Q: A tryptophan on one of the target's helices offers a binder both a broad ring and a backbone to hydrogen-bond with. The protein is the cobalamin biosynthesis protein CbiX from Stappiaceae, and the design is a 68-residue minibinder.

Target: MSGTRSPSPKEPVTEALIVSHGQPSRPQAGEDHLNVLARQVARQLDGWVIRSATLAAPDTLERAIDACAGTPLVFPLFMTDGWFTQTALPARLANFSAYQLPPLGTLPELPGLTARMLCRAIERRNWLLEATDILIAAHGSPNGSRAARCTYRFATALRRVLPVRDIRTGFLEEPPHLASAAAGSHQQTVEIPFFAAPGGHVREDIPLALDSAGYQGVRLPCIGQAAFIPELIANSLRNASIRSEAA

Starting design: NLLNIPAMTEAQMEEVVGWMEDEDADTFPKLFIEYQEAKAAGASEAELERLADLMRRLIRRGEFRNNQ

Predicted structure:
């Protein structure tokens, strides 16, 4: 009698590591931000251990991996699938057992969640959606990059689900530069930084560009600071664990 | 001198990346690789200096931010 034999399910992955650059100019603030985020994610995942590591802190990544009982998921807290996620992280993880996930900014749920947040922010101000503009502030790259493509992909997806008057993107490092994109903005404009954490660009460079343009609109915290982020990360981790079991 | 881009080693590149904020830290290694490839391909001095100036701007930003 021949039958099909189902493979035994692998033990589910219940450990994860949230990884960012940190903030070299304010290392403790970078660590604290990431630790707070890790705790918020852990509250949504019964039975998981969620750790964090930054590049600004020596050996923190390696220590966090070594502390894991099994093979952790590694969640890159970045908006772009660039050099760090394609090269640096894989190289650092090469001597460890770990599963690297796609970065925050590439998650397919991000535009819809952002749109709902923006709708609530606009409604709280008693503004009409169709009379409101969005200004996305992003990093870009001086040599052409996936950074700009990731940002434009996000903006395109946002337009499909957010019926505002206009969505514009401005970059710190390439045209259209943020100051130019912000210049002459309607007062009913909402600016949101396409950044995973409030580092030096969010704290200093974006405000400088907006101020130099005379920008009078609303300025939101960066996308990585949004209230929906811990749940989004938790769902990404849960879904990745389920896919690992099915494989 | 970390601003001497033509003489920059990979170890020095990694050192300055450690000073940089997230996206600058992602951008600088790509510029470093582009510079090395352009140099190997015989790019003009003007092109090499253009790339070097982009890299110096990022180094200076990191230094300024860390000295505040």
């Amino acid at each position: 009698m021949s039958g099909t034999r189902s493979p035994s399910p692998k033990e589910p992955v219940t450990e994860a590591l949230i990884v960012s650059h940190g903030q070299p100019s304010r290392p403790q603030a970078g660590e604290d931000h990431l630790n707070v985020l890790a705790r918020q994610v852990a509250r949504q995942l019964d039975g998981w251990v969620i750790r964090s590591a930054t590049l600004a802190a020596p050996d923190t990544l390696e220590r966090a991996i070594d502390a894991c009982a099994g093979t952790p998921l590694v969640f890159p807290l970045f908006m772009t699938d660039g050099w760090f996620t394609q090269t640096a992280l894989p190289a650092r993880l090469a001597n460890f057992s770990a599963y690297q996930l796609p970065p925050l900014g590439t998650l397919p749920e991000l535009p819809g969640l952002t749109a709902r947040m923006l709708c609530r922010a606009i409604e709280r101000r008693n503004w009409l959606l169709e009379a409101t503009d969005i200004l996305i502030a992003a990093h870009g790259s001086p040599n052409g990059s996936r950074a700009a493509r990731c940002t434009y992909r996000f903006a395109t997806a946002l337009r499909r689900v957010l019926p505002v008057r206009d969505i514009r993107t401005g970059f710190l490092e390439e045209p259209p530069h943020l100051a130019s994109a912000a210049a002459g903005s309607h007062q009913q404009t909402v600016e949101i930084p396409f950044f995973a954490a409030p580092g030096g660009h969010v704290r200093e460079d974006i405000p400088l560009a907006l101020d130099s343009a005379g920008y009078q609109g609303v300025r939101l915290p960066c996308i990585g600071q949004a209230a929906f982020i811990p749940e989004l990360i938790a769902n990404s981790l849960r879904n990745a664990s389920i896919r690992s079991e099915a494989a | 001198n970390l601003l001497n881009i033509p003489a920059m080693t990979e170890a020095q590149m990694e050192e300055v990346v450690g000073w940089m904020e997230d996206e600058d830290a992602d951008t600088f290694p790509k510029l470093f690789i582009e510079y090395q490839e352009a140099k190997a391909a015989g790019a003009s001095e003007a092109e090499l200096e253009r790339l070097a100036d982009l890299m110096r701007r990022l180094i200076r930003r990191g230094e300024f931010r860390n000295n505040q």

How do they meet?

A: The binder's second helix lies across that tryptophan, W83, and the target's H21, H139, P142 and N143. The preceding loop reaches target S25 and G200, while the third helix brings arginines to target E173, E204 and D205. Every structure and binding effect here is computed, not measured.

Q: Binder E34, in helix 2, hydrogen-bonds to target N143. Is the E34N variant predicted to be a stronger binder than the start, or a weaker one?

A: Neither; it ranks about the same, so the start remains the current lead. The shorter asparagine only grazes N143, which suggests that the hydrogen bond contributes little.

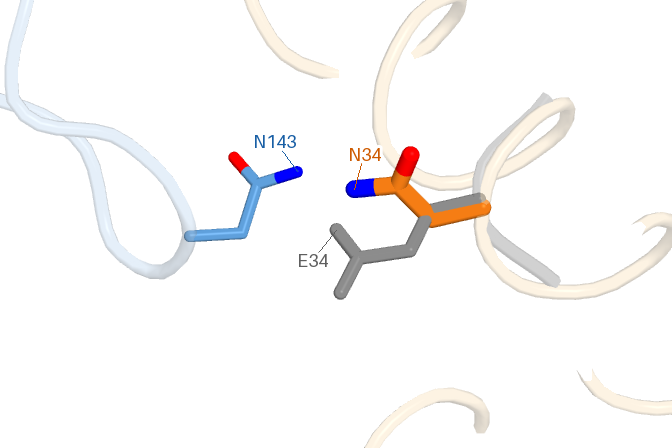
E34N beside target N143, with the old side chain in gray, the new one in orange and the target in blue. These views use one predicted model apiece and draw its polar contacts as dashes; only those that persist from model to model count as bonds in the text.

Q: In the binder's loop, M20 just brushes target P24. Would M20L bind better or worse?

A: Better, by prediction, and it becomes the current lead. The backbones of binder L20 and V17 now hydrogen-bond to target H21, and V17 meets target F84, though binder R61 leaves target H201. The branched leucine may help indirectly, by settling the neighboring backbone against the target.

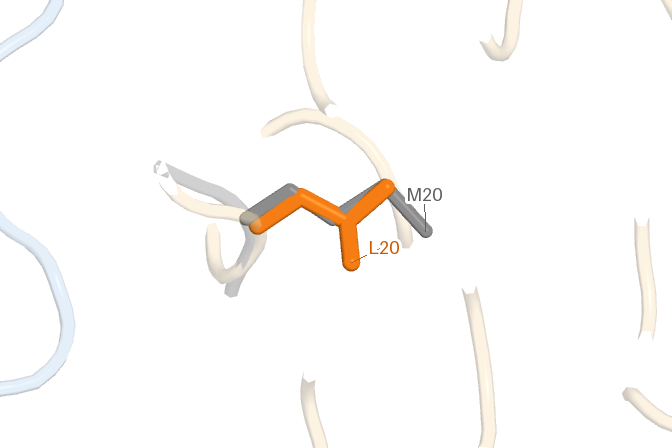
Close-up of M20L in the binder.

Q: Binder E14, in helix 1, has no lasting contact with the target. Does E14Y make the design stick better?

A: Yes, predicted binding improves, and the current lead is now M20L+E14Y. The tyrosine rests against target W83, and binder D24 gains contact with target H201. An aromatic ring can cover part of the tryptophan's flat surface, which probably accounts for the gain.

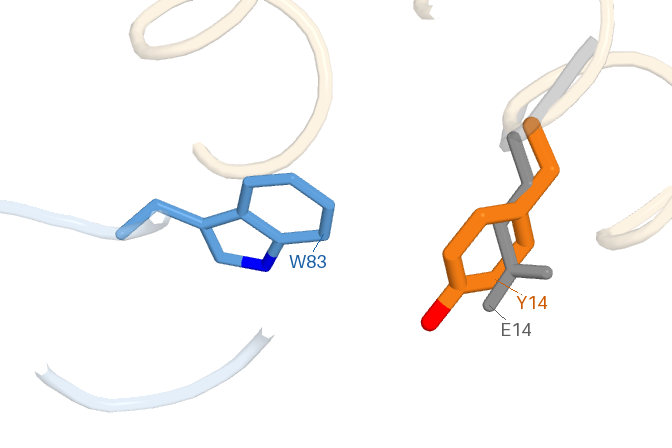
E14Y with target W83.

Q: The binder's loop residue E21 hydrogen-bonds to the side chain of target S25 and the backbones of target S25 and G200. What does E21L do to binding?

A: It sharply weakens predicted binding and is not kept. No reliable placement emerges for this variant, so its contacts cannot be read. Leucine's side chain cannot accept hydrogen bonds, and the likely cost is the loss of a polar anchor.

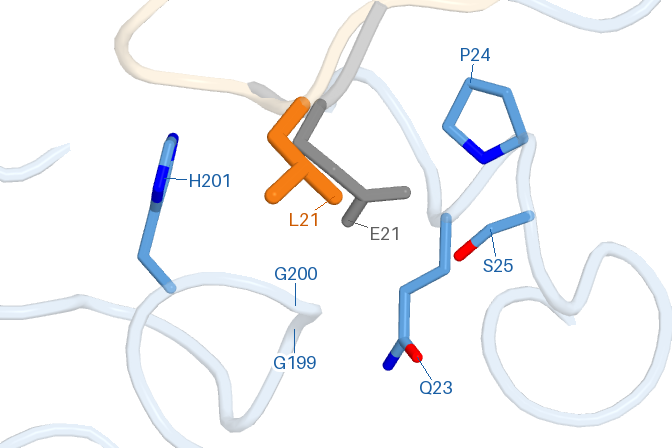
E21L laid onto the earlier design's pose, with target Q23, P24, S25 and G199 to H201.

Q: Binder E23, in helix 2, lies against target H139, F195 and H201. Does E23S improve binding?

A: No, it is predicted to be roughly neutral, and the lead stands. Serine keeps only the H139 contact, while the backbone of binder D24 gains a hydrogen bond to target H201. Either that compensates, or the long glutamate adds little to begin with.

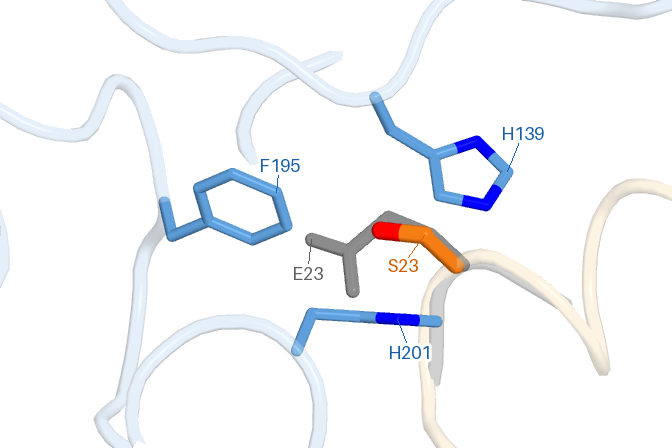
E23S with target H139, F195 and H201.

Q: The binder's last residue, Q68, skims target E204. Which better describes Q68R, stronger or weaker than the current lead?

A: Neither; modelled binding is equivalent, and Q68 stays. Arginine does form a salt bridge with E204, but a charge pair at a chain end, probably mobile and surrounded by water, may be worth little.

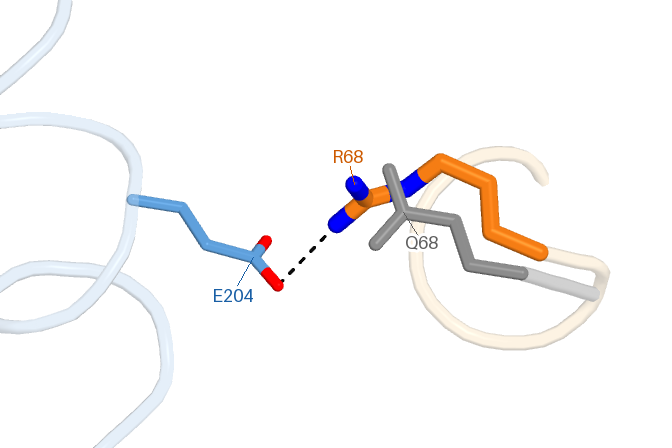
Q68R with target E204.

Q: Binder A25, in helix 2, nestles against target H21 and F84. Would A25N bind better or worse than the current lead?

A: Far worse in the prediction, so alanine stays. Asparagine touches target S141 instead, and the binder shifts. Its Y14 moves from target W83 to target H21 and L55, its M13 takes over at W83, and its V17 and L20 lose their backbone bonds to H21. The original fit apparently has no room for a larger, polar side chain.

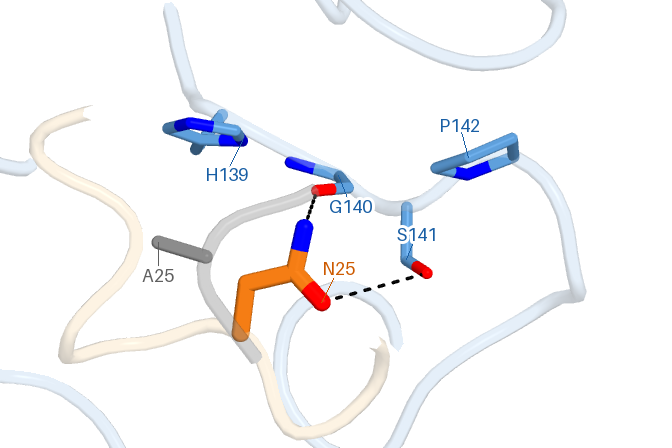
A25N with the old binder laid onto the new pose, beside target H139, G140, S141 and P142.

Q: Further along helix 2, binder K30 leans on target W83. Does K30R give a tighter hold?

A: No, expected binding stays roughly where it is, and K30 remains. Arginine sits near the like-charged target R146 rather than on W83, while binder N66 gains a hydrogen bond to the backbone of target S25. Small losses and gains may cancel.

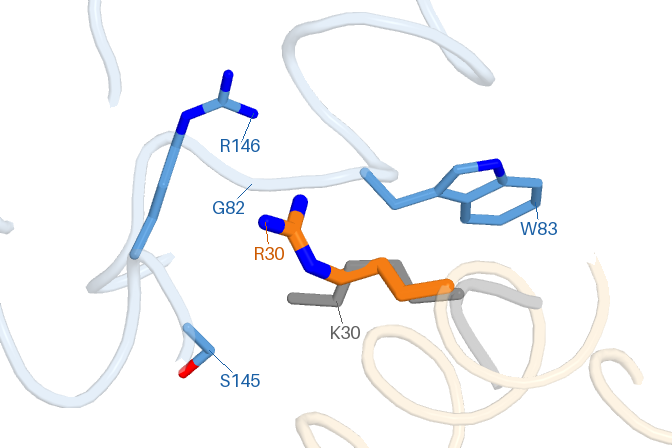
K30R with target G82, W83, S145 and R146.

Q: Binder D22, at the start of helix 2, makes only glancing contact with target H21 and F84. What does D22S do?

A: It strengthens predicted binding, making M20L+E14Y+D22S the current lead. Serine fits against target H21. A small, neutral side chain plausibly suits this aromatic neighborhood better than a carboxylate, which is costly to pull out of water.

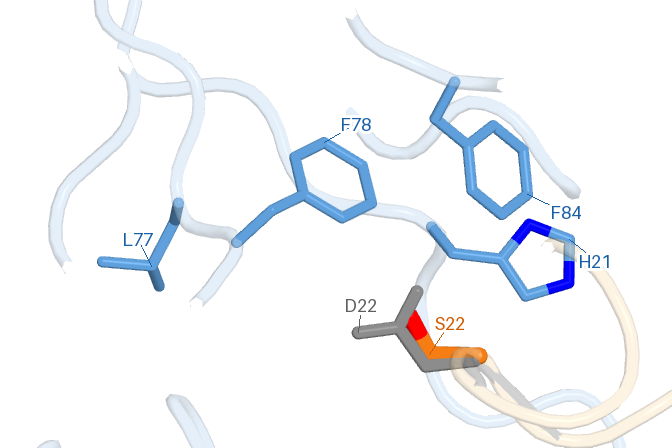
D22S with target H21, L77, F78 and F84.

Q: In this lead, binder E21 still hydrogen-bonds to target S25 and G200, and also touches target H201. Does E21S improve binding?

A: No, it makes computed binding much worse, and E21 is retained. Serine hydrogen-bonds to H201 but loses the bonds to S25 and G200. Polarity alone seems insufficient without glutamate's reach and charge.

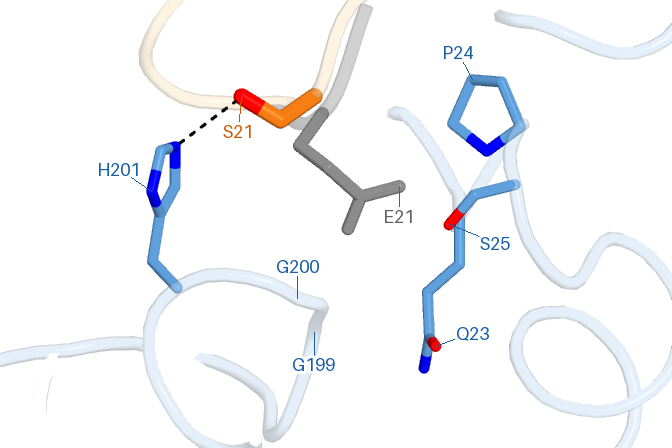
E21S with target Q23, P24, S25 and G199 to H201.

Q: Binder D26, in helix 2, sits against target G82, W83 and F84 and hydrogen-bonds to the backbone of the last two. Is D26E a stronger binder or a weaker one?

A: Neither, according to the prediction, so the lead is unchanged. Glutamate makes the same contacts. Backbone NH groups at the start of a helix welcome a carboxylate, and this spot appears to tolerate one on a longer side chain.

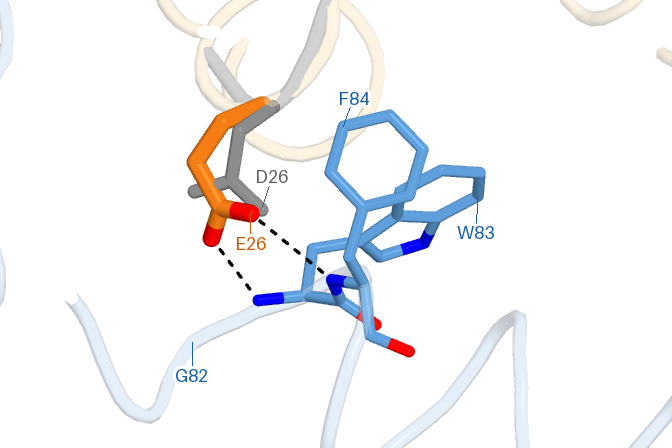
D26E with target G82, W83 and F84.

Q: Binder L31, also in helix 2, touches target N143. Would L31I bind better or worse?

A: It is predicted to bind about the same, and leucine stays. Isoleucine touches N143 too, so this contact seems indifferent to where the side chain branches.

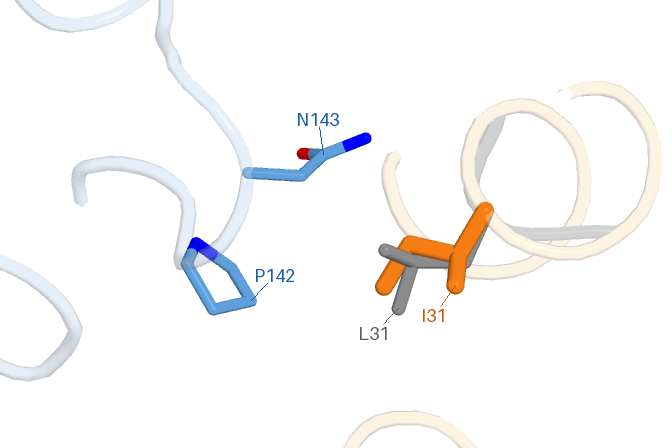
L31I with target P142 and N143.

Q: Binder D24, in helix 2, hydrogen-bonds to target H139 but lies near the negative charge of target E173. Does D24L help the binder stick?

A: No, modelled binding is far worse, and the mutation is dropped. Leucine contacts target H139 and H201 without the hydrogen bond. In helix 3, binder L54 leaves target P142 and binder R57 loses its salt bridge to E173. Aspartate's bond likely helps position this whole side of the interface, outweighing any repulsion.

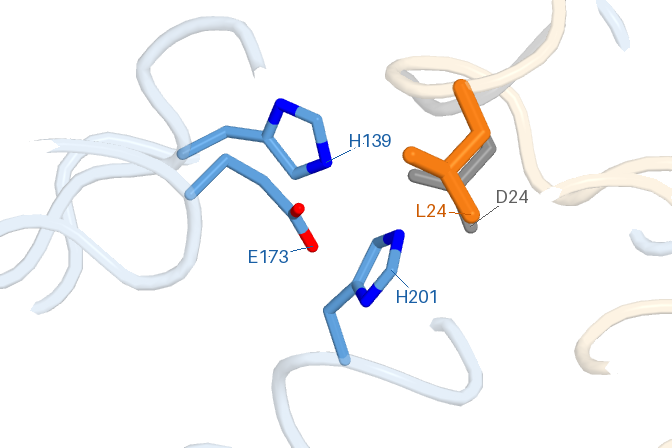
D24L with target H139, E173 and H201.

Q: Back at binder E21, with its hydrogen bonds to target S25 and G200, what does E21R do to binding?

A: It greatly weakens predicted binding, so the lead holds. The variant has no dependable bound arrangement. Arginine is long, but it donates hydrogen bonds where glutamate accepts them. Together with leucine and serine, it points to a need for a carboxylate at the right distance.

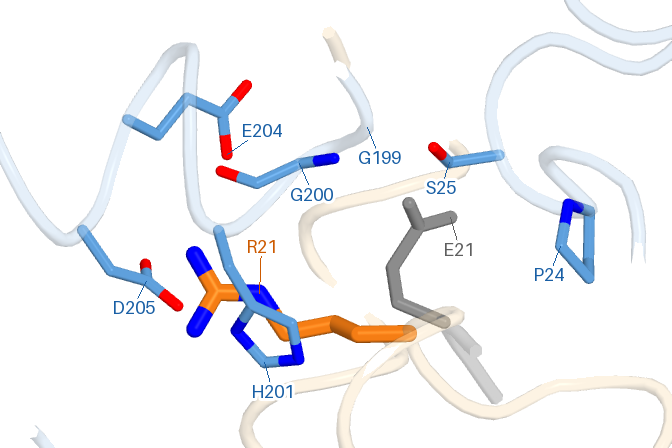
E21R laid onto the earlier design's pose, with target S25, G200, H201, E204 and D205 among the residues drawn.

Q: Binder L20 hydrogen-bonds through its backbone to target H21. Does restoring methionine with L20M improve binding?

A: No, the prediction is roughly neutral, and L20 is carried forward. Methionine keeps the backbone bond; binder R61 regains target H201, while binder V17 loses target F84. Leucine's earlier advantage may matter less with Y14 and S22 in the binder, but the contacts do not settle why.

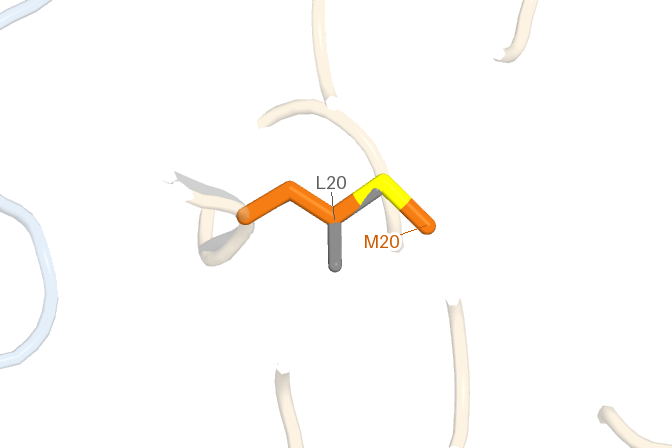
Close-up of L20M in the binder.

Q: Binder Q68 has only its faint contact with target E204. Is Q68H stronger or weaker than the current lead?

A: Neither; it is expected to bind equivalently and is not adopted. Histidine finds no persistent partner on the target. As with arginine, the chain end seems to have little influence.

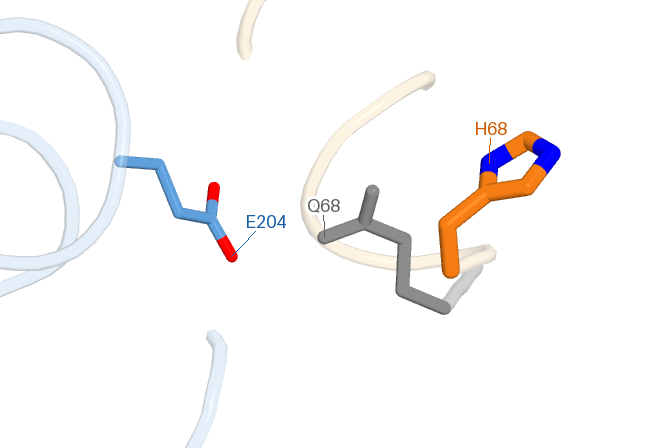
Q68H with target E204.

Q: Binder D26 holds the backbone of target W83 and F84 through hydrogen bonds. Would D26N bind better or worse?

A: Much worse, as computed, so D26 stays. The variant cannot be placed on the target with any certainty. Asparagine is nearly the same size but is uncharged and trades an acceptor oxygen for a donor group. Since glutamate is tolerated, the carboxylate is probably what counts.

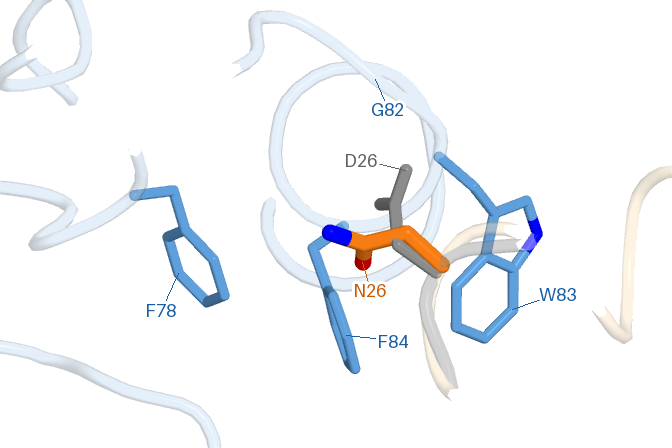
D26N laid onto the earlier design's pose, with target F78, G82, W83 and F84.

Q: Which design comes out best overall?

A: M20L+E14Y+D22S. It is predicted to bind far better than the start, and its interface is modelled with confidence.

Final design: NLLNIPAMTEAQMYEVVGWLESEDADTFPKLFIEYQEAKAAGASEAELERLADLMRRLIRRGEFRNNQ

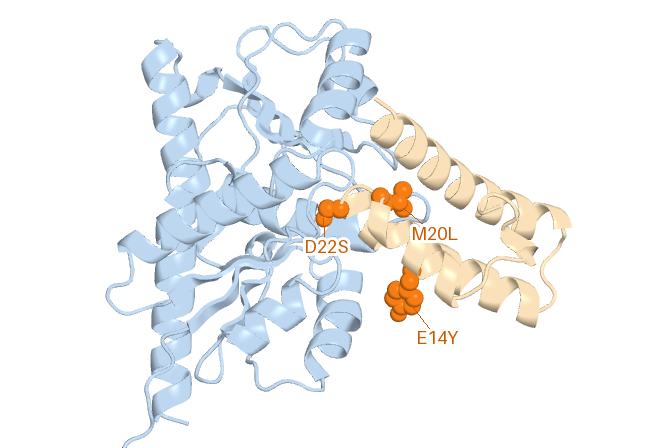
The final complex, with the target in pale blue, the binder in pale orange and the side chains that differ from the start as orange spheres.

Q: What does this target want from a binder?

A: The predictions favor three acidic anchors on the binder: E21 for target S25 and G200, D24 for target H139, and aspartate or glutamate at 26 for the backbone of target W83 and F84. Among these anchors they favor small residues, binder S22 and A25, against target H21. They also favor an aromatic Y14 on the binder to meet target W83. Leucine at binder position 20 helps in the starting design, though methionine does about as well in the final one.

Binder positions 23, 30, 31, 34 and 68 tolerate the mutations tried without a predicted gain, even when a salt bridge is added. Binder R57 and R61 pair with target E173, and binder R65 with target E204 and D205, but no variant tests their worth. The changes to avoid, on these predictions, are replacing an anchor's carboxylate, even with a similarly shaped amide at 26, and putting a larger polar side chain at binder position 25.